Designing a nanobody against a DUF2384 protein

The target is a DUF2384 domain-containing protein from Hyphomicrobiales.

Target sequence: MTPDQIAALNRAISKLFNRWQVDDELGSRILALDAERYRTWRLGELNCPDDDLRLRLSLLLGIHVQLCTFFSKPERGYAWMAKPNDVFGESPLSMLSSGDLNVLVRLQAYLAAETQAPF

Starting nanobody, numbered sequentially along the chain: QVQLQESGGGLVQAGGSLKLSCTASGLTISIYRMGWFRQIARKKREFVASISPGVGRTNYLDSVKGRFIISRDDAKNTLYLQMNSLKPEDTAVYYCAARPVLGIVTDDDPDVYWGQGTQVTVSS

All structures and binding changes described here are computed predictions, not experimental observations.

What do the binder mutations R57->H and L102->Q together do to binding? They are predicted to weaken it, so the starting design remains the template, the best design so far. In CDR2, R57 hydrogen-bonds to the target's Q116 and T115 backbone, while L102 in CDR3 nestles against target F70, F71, W80 and E114. The variant cannot be placed reliably on the target. Polar glutamine probably suits that aromatic patch poorly, and histidine lacks arginine's reach, but either could be responsible.

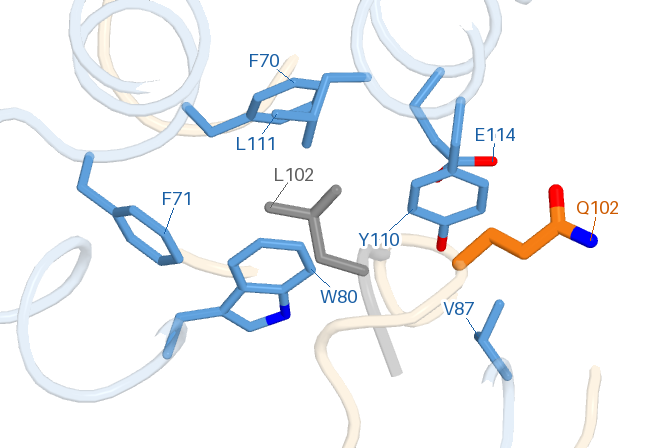
L102->Q overlaid on the template's pose near target F70, F71 and W80, with the old side chain gray, the new one orange and target residues blue. In every panel, a dashed line is a polar contact in that particular model; the description keeps to bonds found in a majority of the models.

Does S50->G improve complementarity with the target? No, predicted binding worsens. This CDR2 serine hydrogen-bonds to the backbone of target P118 and touches F119, the target's terminal residue. With glycine, no convincing binding mode emerges, which suggests that a side chain is needed to fill this space.

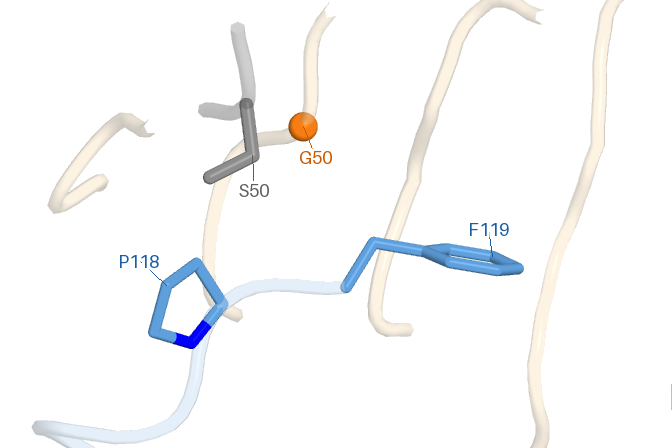
S50->G beside target P118 and F119.

What's the likely effect of V101->G? A loss in predicted binding. The CDR3 valine rests against target F70, and without it the binder's placement is uncertain. Glycine removes a hydrophobic contact and may also loosen the loop that carries the binder's L102.

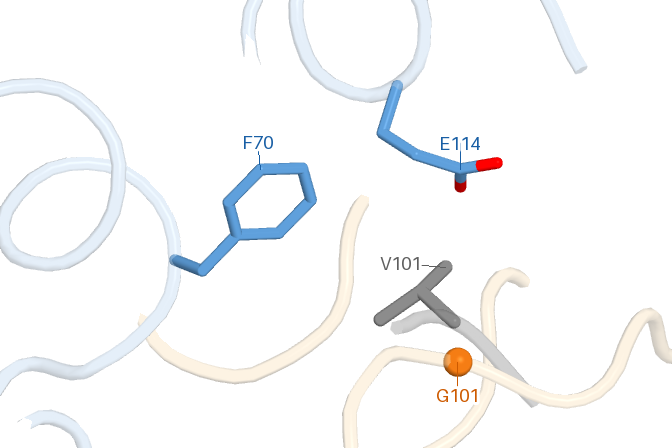
V101->G with target F70 and E114.

After L102->W, how well does this binder bind? Less well than before, the model predicts. Leucine fits among target F70, F71, W80 and E114, with its backbone hydrogen-bonded to the last two. Tryptophan is also hydrophobic but yields no dependable complex, perhaps because it is too bulky for the site.

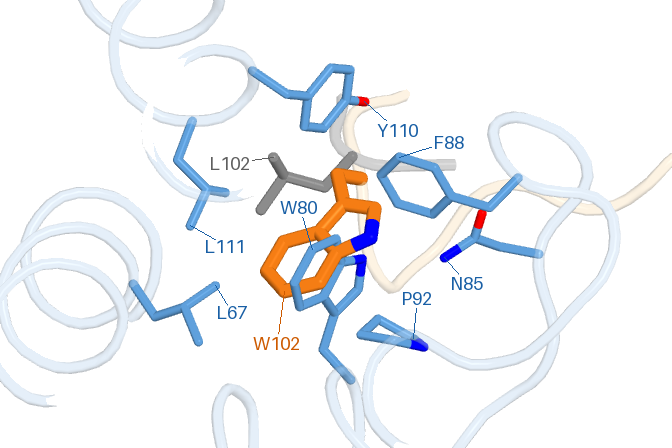
L102->W overlaid on the template's pose, among target residues including L67, W80, Y110 and L111.

What does G54->Y do to binding? It weakens binding in the model. G54 in CDR2 forms a backbone-to-backbone hydrogen bond with target F70, whereas the variant has no trustworthy bound structure. So close an approach between main chains may leave little room for a side chain.

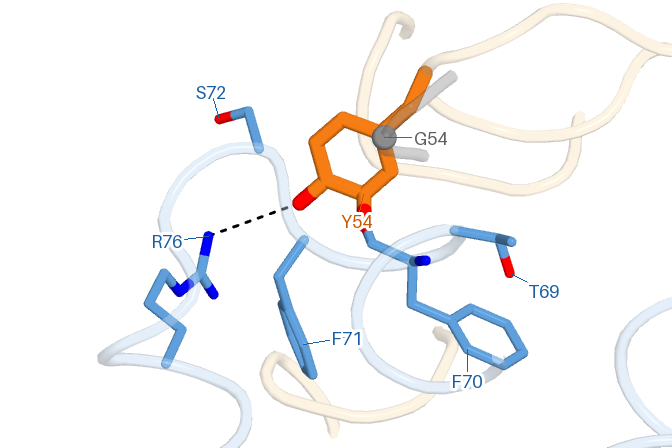
G54->Y near target T69, F70, F71, S72 and R76.

Does V112->E improve the fit at the interface? No, binding is expected to worsen. V112 in CDR3 is one of the binder side chains surrounding target F119. The variant's contacts cannot be established, but a charged carboxylate is plausibly a poor substitute for valine beside a nonpolar ring.

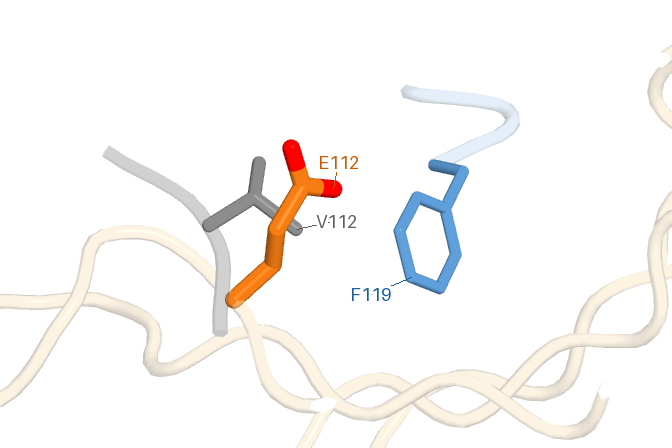
V112->E next to target F119.

What's the likely effect of R33->G combined with G103->A? Likely a loss, according to the prediction. R33 in CDR1 hydrogen-bonds to the backbone of target E114 and lies against F119, while G103 in CDR3 only grazes target N85, V87 and Y110. The variant finds no clear position on the target. Losing the arginine is a natural explanation, though the added methyl group could also matter.

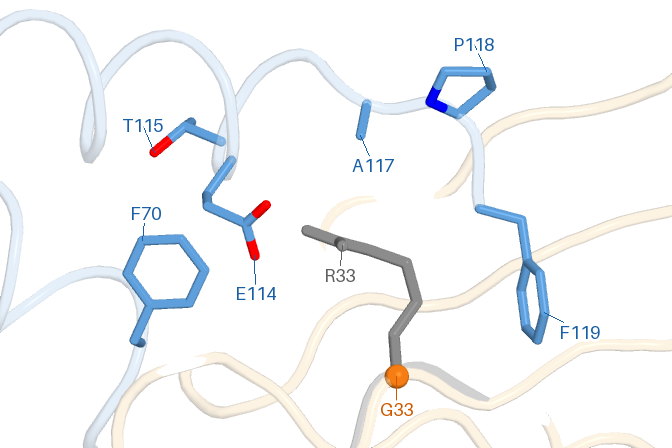
R33->G overlaid on the template's pose, with target residues including E114, P118 and F119.

After G54->P and R99->F, how well does the nanobody bind? Probably less well, as modelled, so the starting design is still the template. There, binder G54 bonds to the backbone of target F70, and R99 in CDR3 flanks target F119. The variant's arrangement is too uncertain to read. Proline restricts the backbone and lacks an amide hydrogen, and phenylalanine is less adaptable than arginine, but their effects cannot be separated.

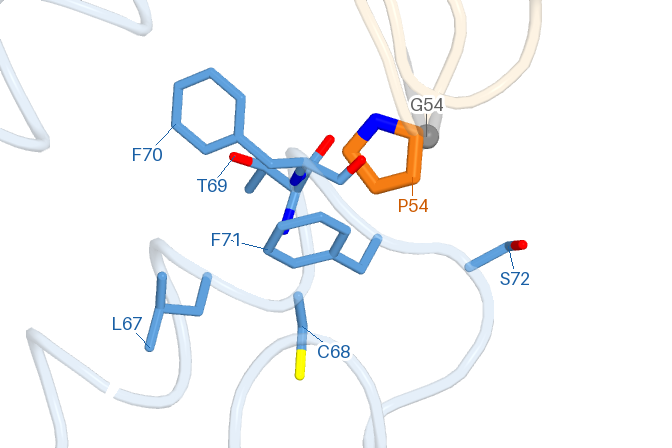
G54->P overlaid on the template's pose beside the target stretch from L67 to S72.

What does S52->L do to binding? It greatly strengthens predicted binding, and this variant becomes the template. The CDR2 serine has no stable contact with the target, whereas leucine reaches target F70 and T115. The binder's L102 also gains contact with target L111. Leucine appears to fill an unused space with nonpolar surface, which may seat the whole interface more snugly.

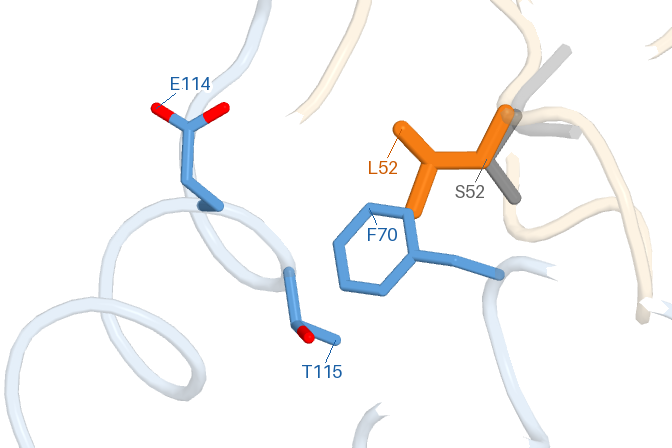
S52->L with target F70, E114 and T115.

Do P53->A and G103->A improve complementarity? No, computed binding worsens sharply, and neither is kept. In the template, P53 of CDR2 only brushes target T69 and F70, and binder G103 skims target N85, D86, V87 and Y110. Such light contacts do not explain why the variant lacks a reliable docking position. Proline and glycine may instead help shape their loops.

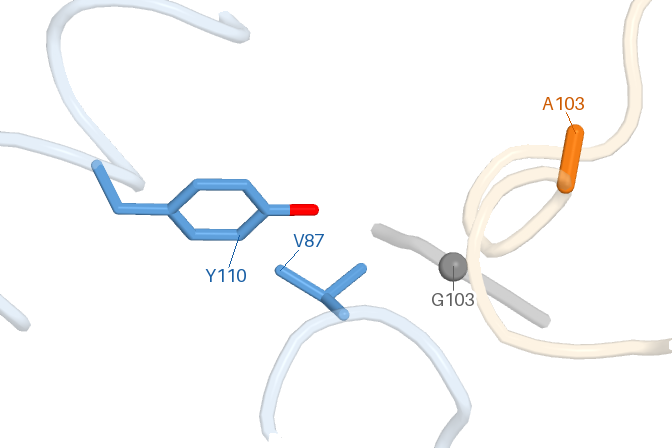
G103->A overlaid on the template's pose near target V87 and Y110.

What's the likely effect of S30->E with S50->L? A predicted gain in binding, and both join the template. In CDR1, serine's hydrogen bond to target R76 gives way to salt bridges from glutamate to target K73 and R76, matching a negative charge to a positive patch.

At binder position 50, leucine gives up the hydrogen bond to target P118 but lies against both P118 and F119, so that bond seems dispensable when the space stays filled. The binder's R33 now bonds to the backbone of target P118, while binder F47 and N59 lose touch with that proline. This variant alone cannot divide the credit between the mutations.

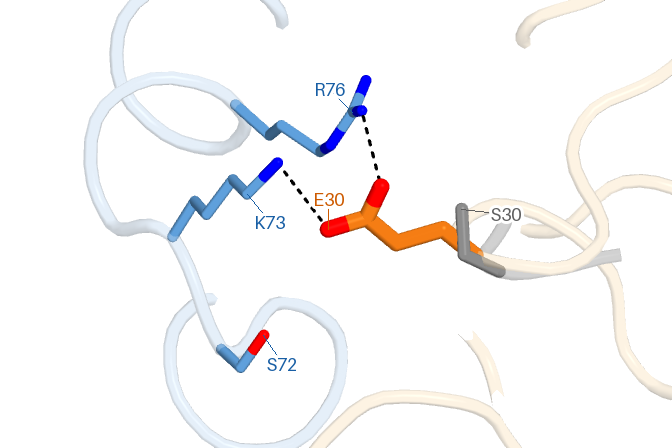
S30->E near target S72, K73 and R76.

After V101->I, how well does this binder bind? Better than before, by prediction, and I101 is carried forward. Both side chains touch target F70 and F71, so no new partner explains the gain. Isoleucine's extra carbon probably fits more fully against the rings, consistent with the loss when glycine occupies this position.

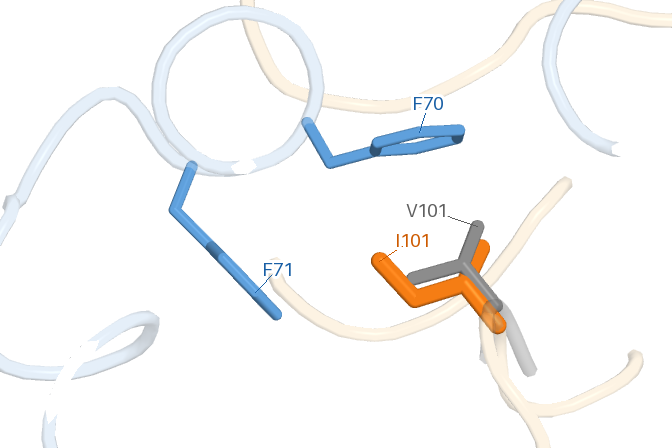
V101->I against target F70 and F71.

What do G54->A and I104->V do to binding? They are predicted to weaken it greatly, and the template stands. Alanine touches target F70, F71 and S72 but loses glycine's backbone hydrogen bond to F70. In CDR3, I104 leans on target F71 and W80, whereas the shorter valine hardly reaches W80. Hydrogen bonds from binder R57 to target T115 and Q116, and from binder G103 to target D86, also disappear. Either mutation could be at fault, although every variant that replaces G54 fares worse.

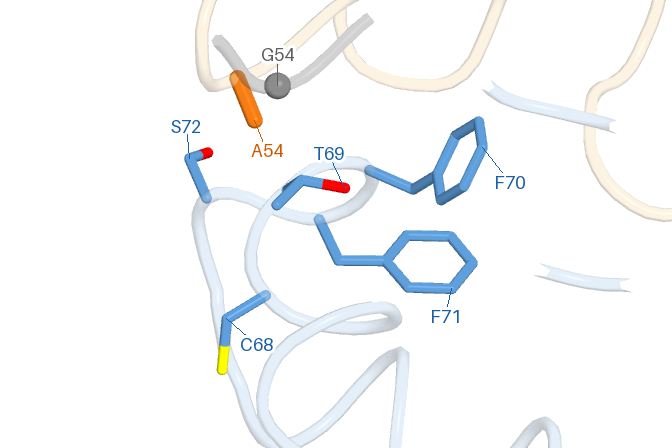
G54->A beside the target stretch from C68 to S72.

Does E30->S improve complementarity with the target? No, modelled binding becomes far worse, so E30 stays. Serine loses the salt bridges to target K73 and R76 and makes no lasting contact of its own. Elsewhere, binder R57 and G103 lose hydrogen bonds to target Q116 and D86, binder V105 leaves target N85, and binder D107 comes near the like-charged target D86. This reversal isolates the glutamate and suggests that its charge pairing steadies the wider interface.

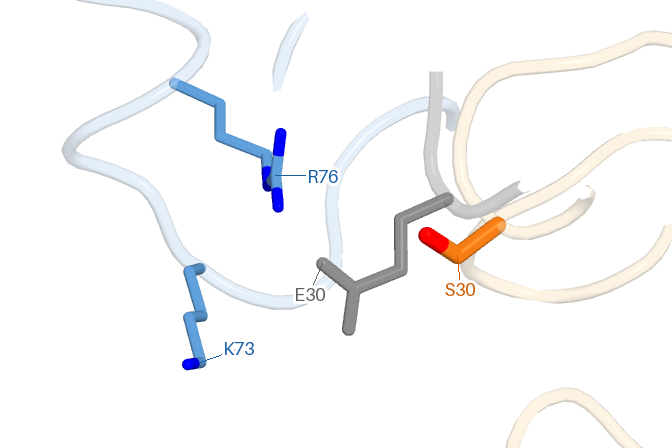
E30->S with target K73 and R76.

What's the likely effect of V105->W? Likely a loss in computed binding, leaving the template unchanged. The CDR3 valine sits against N85 in a target loop, while tryptophan makes only glancing contact with target D86. The hydrogen bonds from binder G103 to target D86 and from binder R57 to target Q116 are lost. The broad, rigid ring may keep the two loops from settling together.

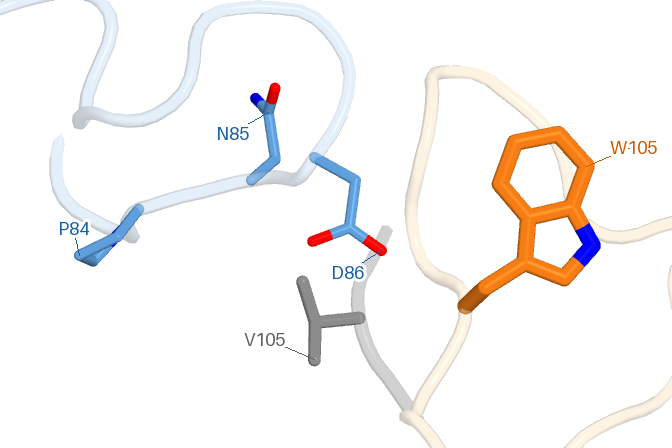
V105->W near target P84, N85 and D86.

After V105->P, how well does the nanobody bind? It is expected to bind about as well as before, and the template keeps valine. Proline retains the contact with target N85 and adds D86, but binder R57 loses its hydrogen bonds to target T115 and Q116. These changes may roughly cancel.

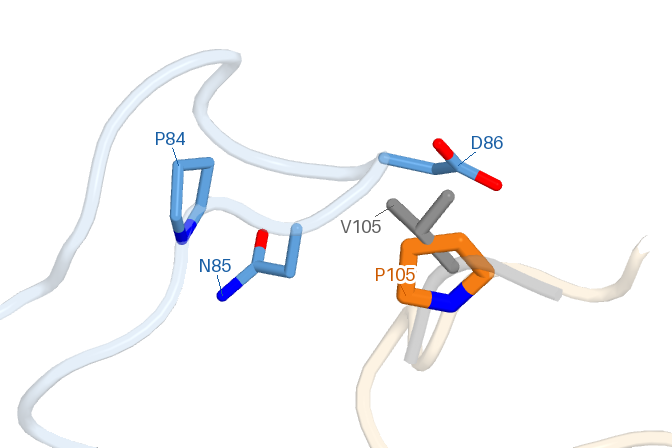
V105->P beside target P84, N85 and D86.

What do V105->R and D109->N do to binding? They strengthen it in the prediction, and both are kept. Where valine meets target N85, arginine extends along P84, N85 and D86 and forms a salt bridge with D86. A flexible, positive side chain seems to suit this loop better than tryptophan's bulk. Binder position 109, also in CDR3, has no consistent target contact before or after. The contacts point to arginine, but removing a negative charge could contribute too.

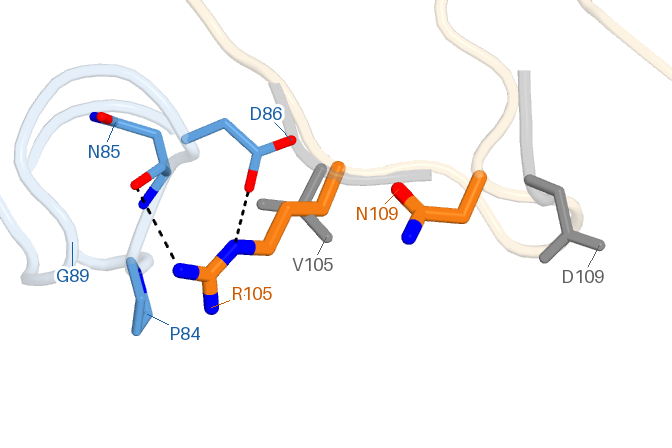
V105->R and D109->N with target P84, N85, D86 and G89.

This variant is the best overall, carrying S30->E, S50->L, S52->L, V101->I, V105->R and D109->N. It is predicted to bind far better than the starting design, and its interface is modelled with confidence.

Final nanobody: QVQLQESGGGLVQAGGSLKLSCTASGLTIEIYRMGWFRQIARKKREFVALILPGVGRTNYLDSVKGRFIISRDDAKNTLYLQMNSLKPEDTAVYYCAARPILGIRTDDNPDVYWGQGTQVTVSS

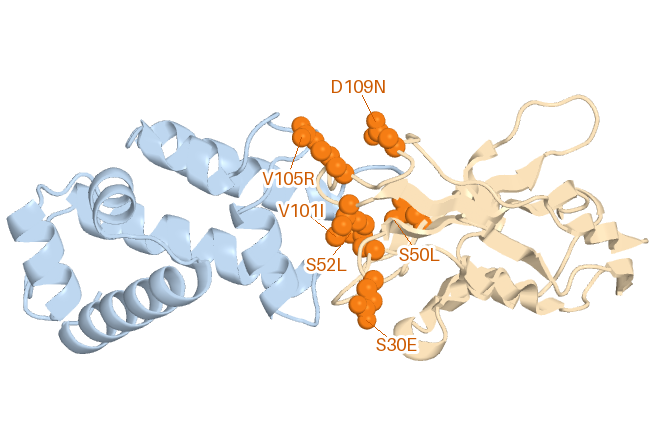
The whole final complex, with the target pale blue, the binder pale orange and the side chains that differ from the start as orange spheres.

Against this target, the predictions favor medium-sized aliphatic side chains at the center of the interface. Binder I101, L102 and I104 cover the target's aromatic patch of F70, F71 and W80, and binder L52 fills space beside target T115. The target's F119 is enclosed by binder R33, F37, F47, L50, A97, R99 and V112. Around these sites, the predictions favor complementary charges: an acidic residue at binder position 30 for target K73 and R76, and probably arginine at binder position 105 for target D86.

They also favor keeping binder G54 and G103, whose backbones bond to target F70 and D86, although G103 is only ever replaced alongside another mutation. The changes they disfavor in the binder are stripping positions 50 or 101 down to glycine, placing large aromatic rings at 54, 102 or 105, adding a negative charge at 112, and removing the one at 30.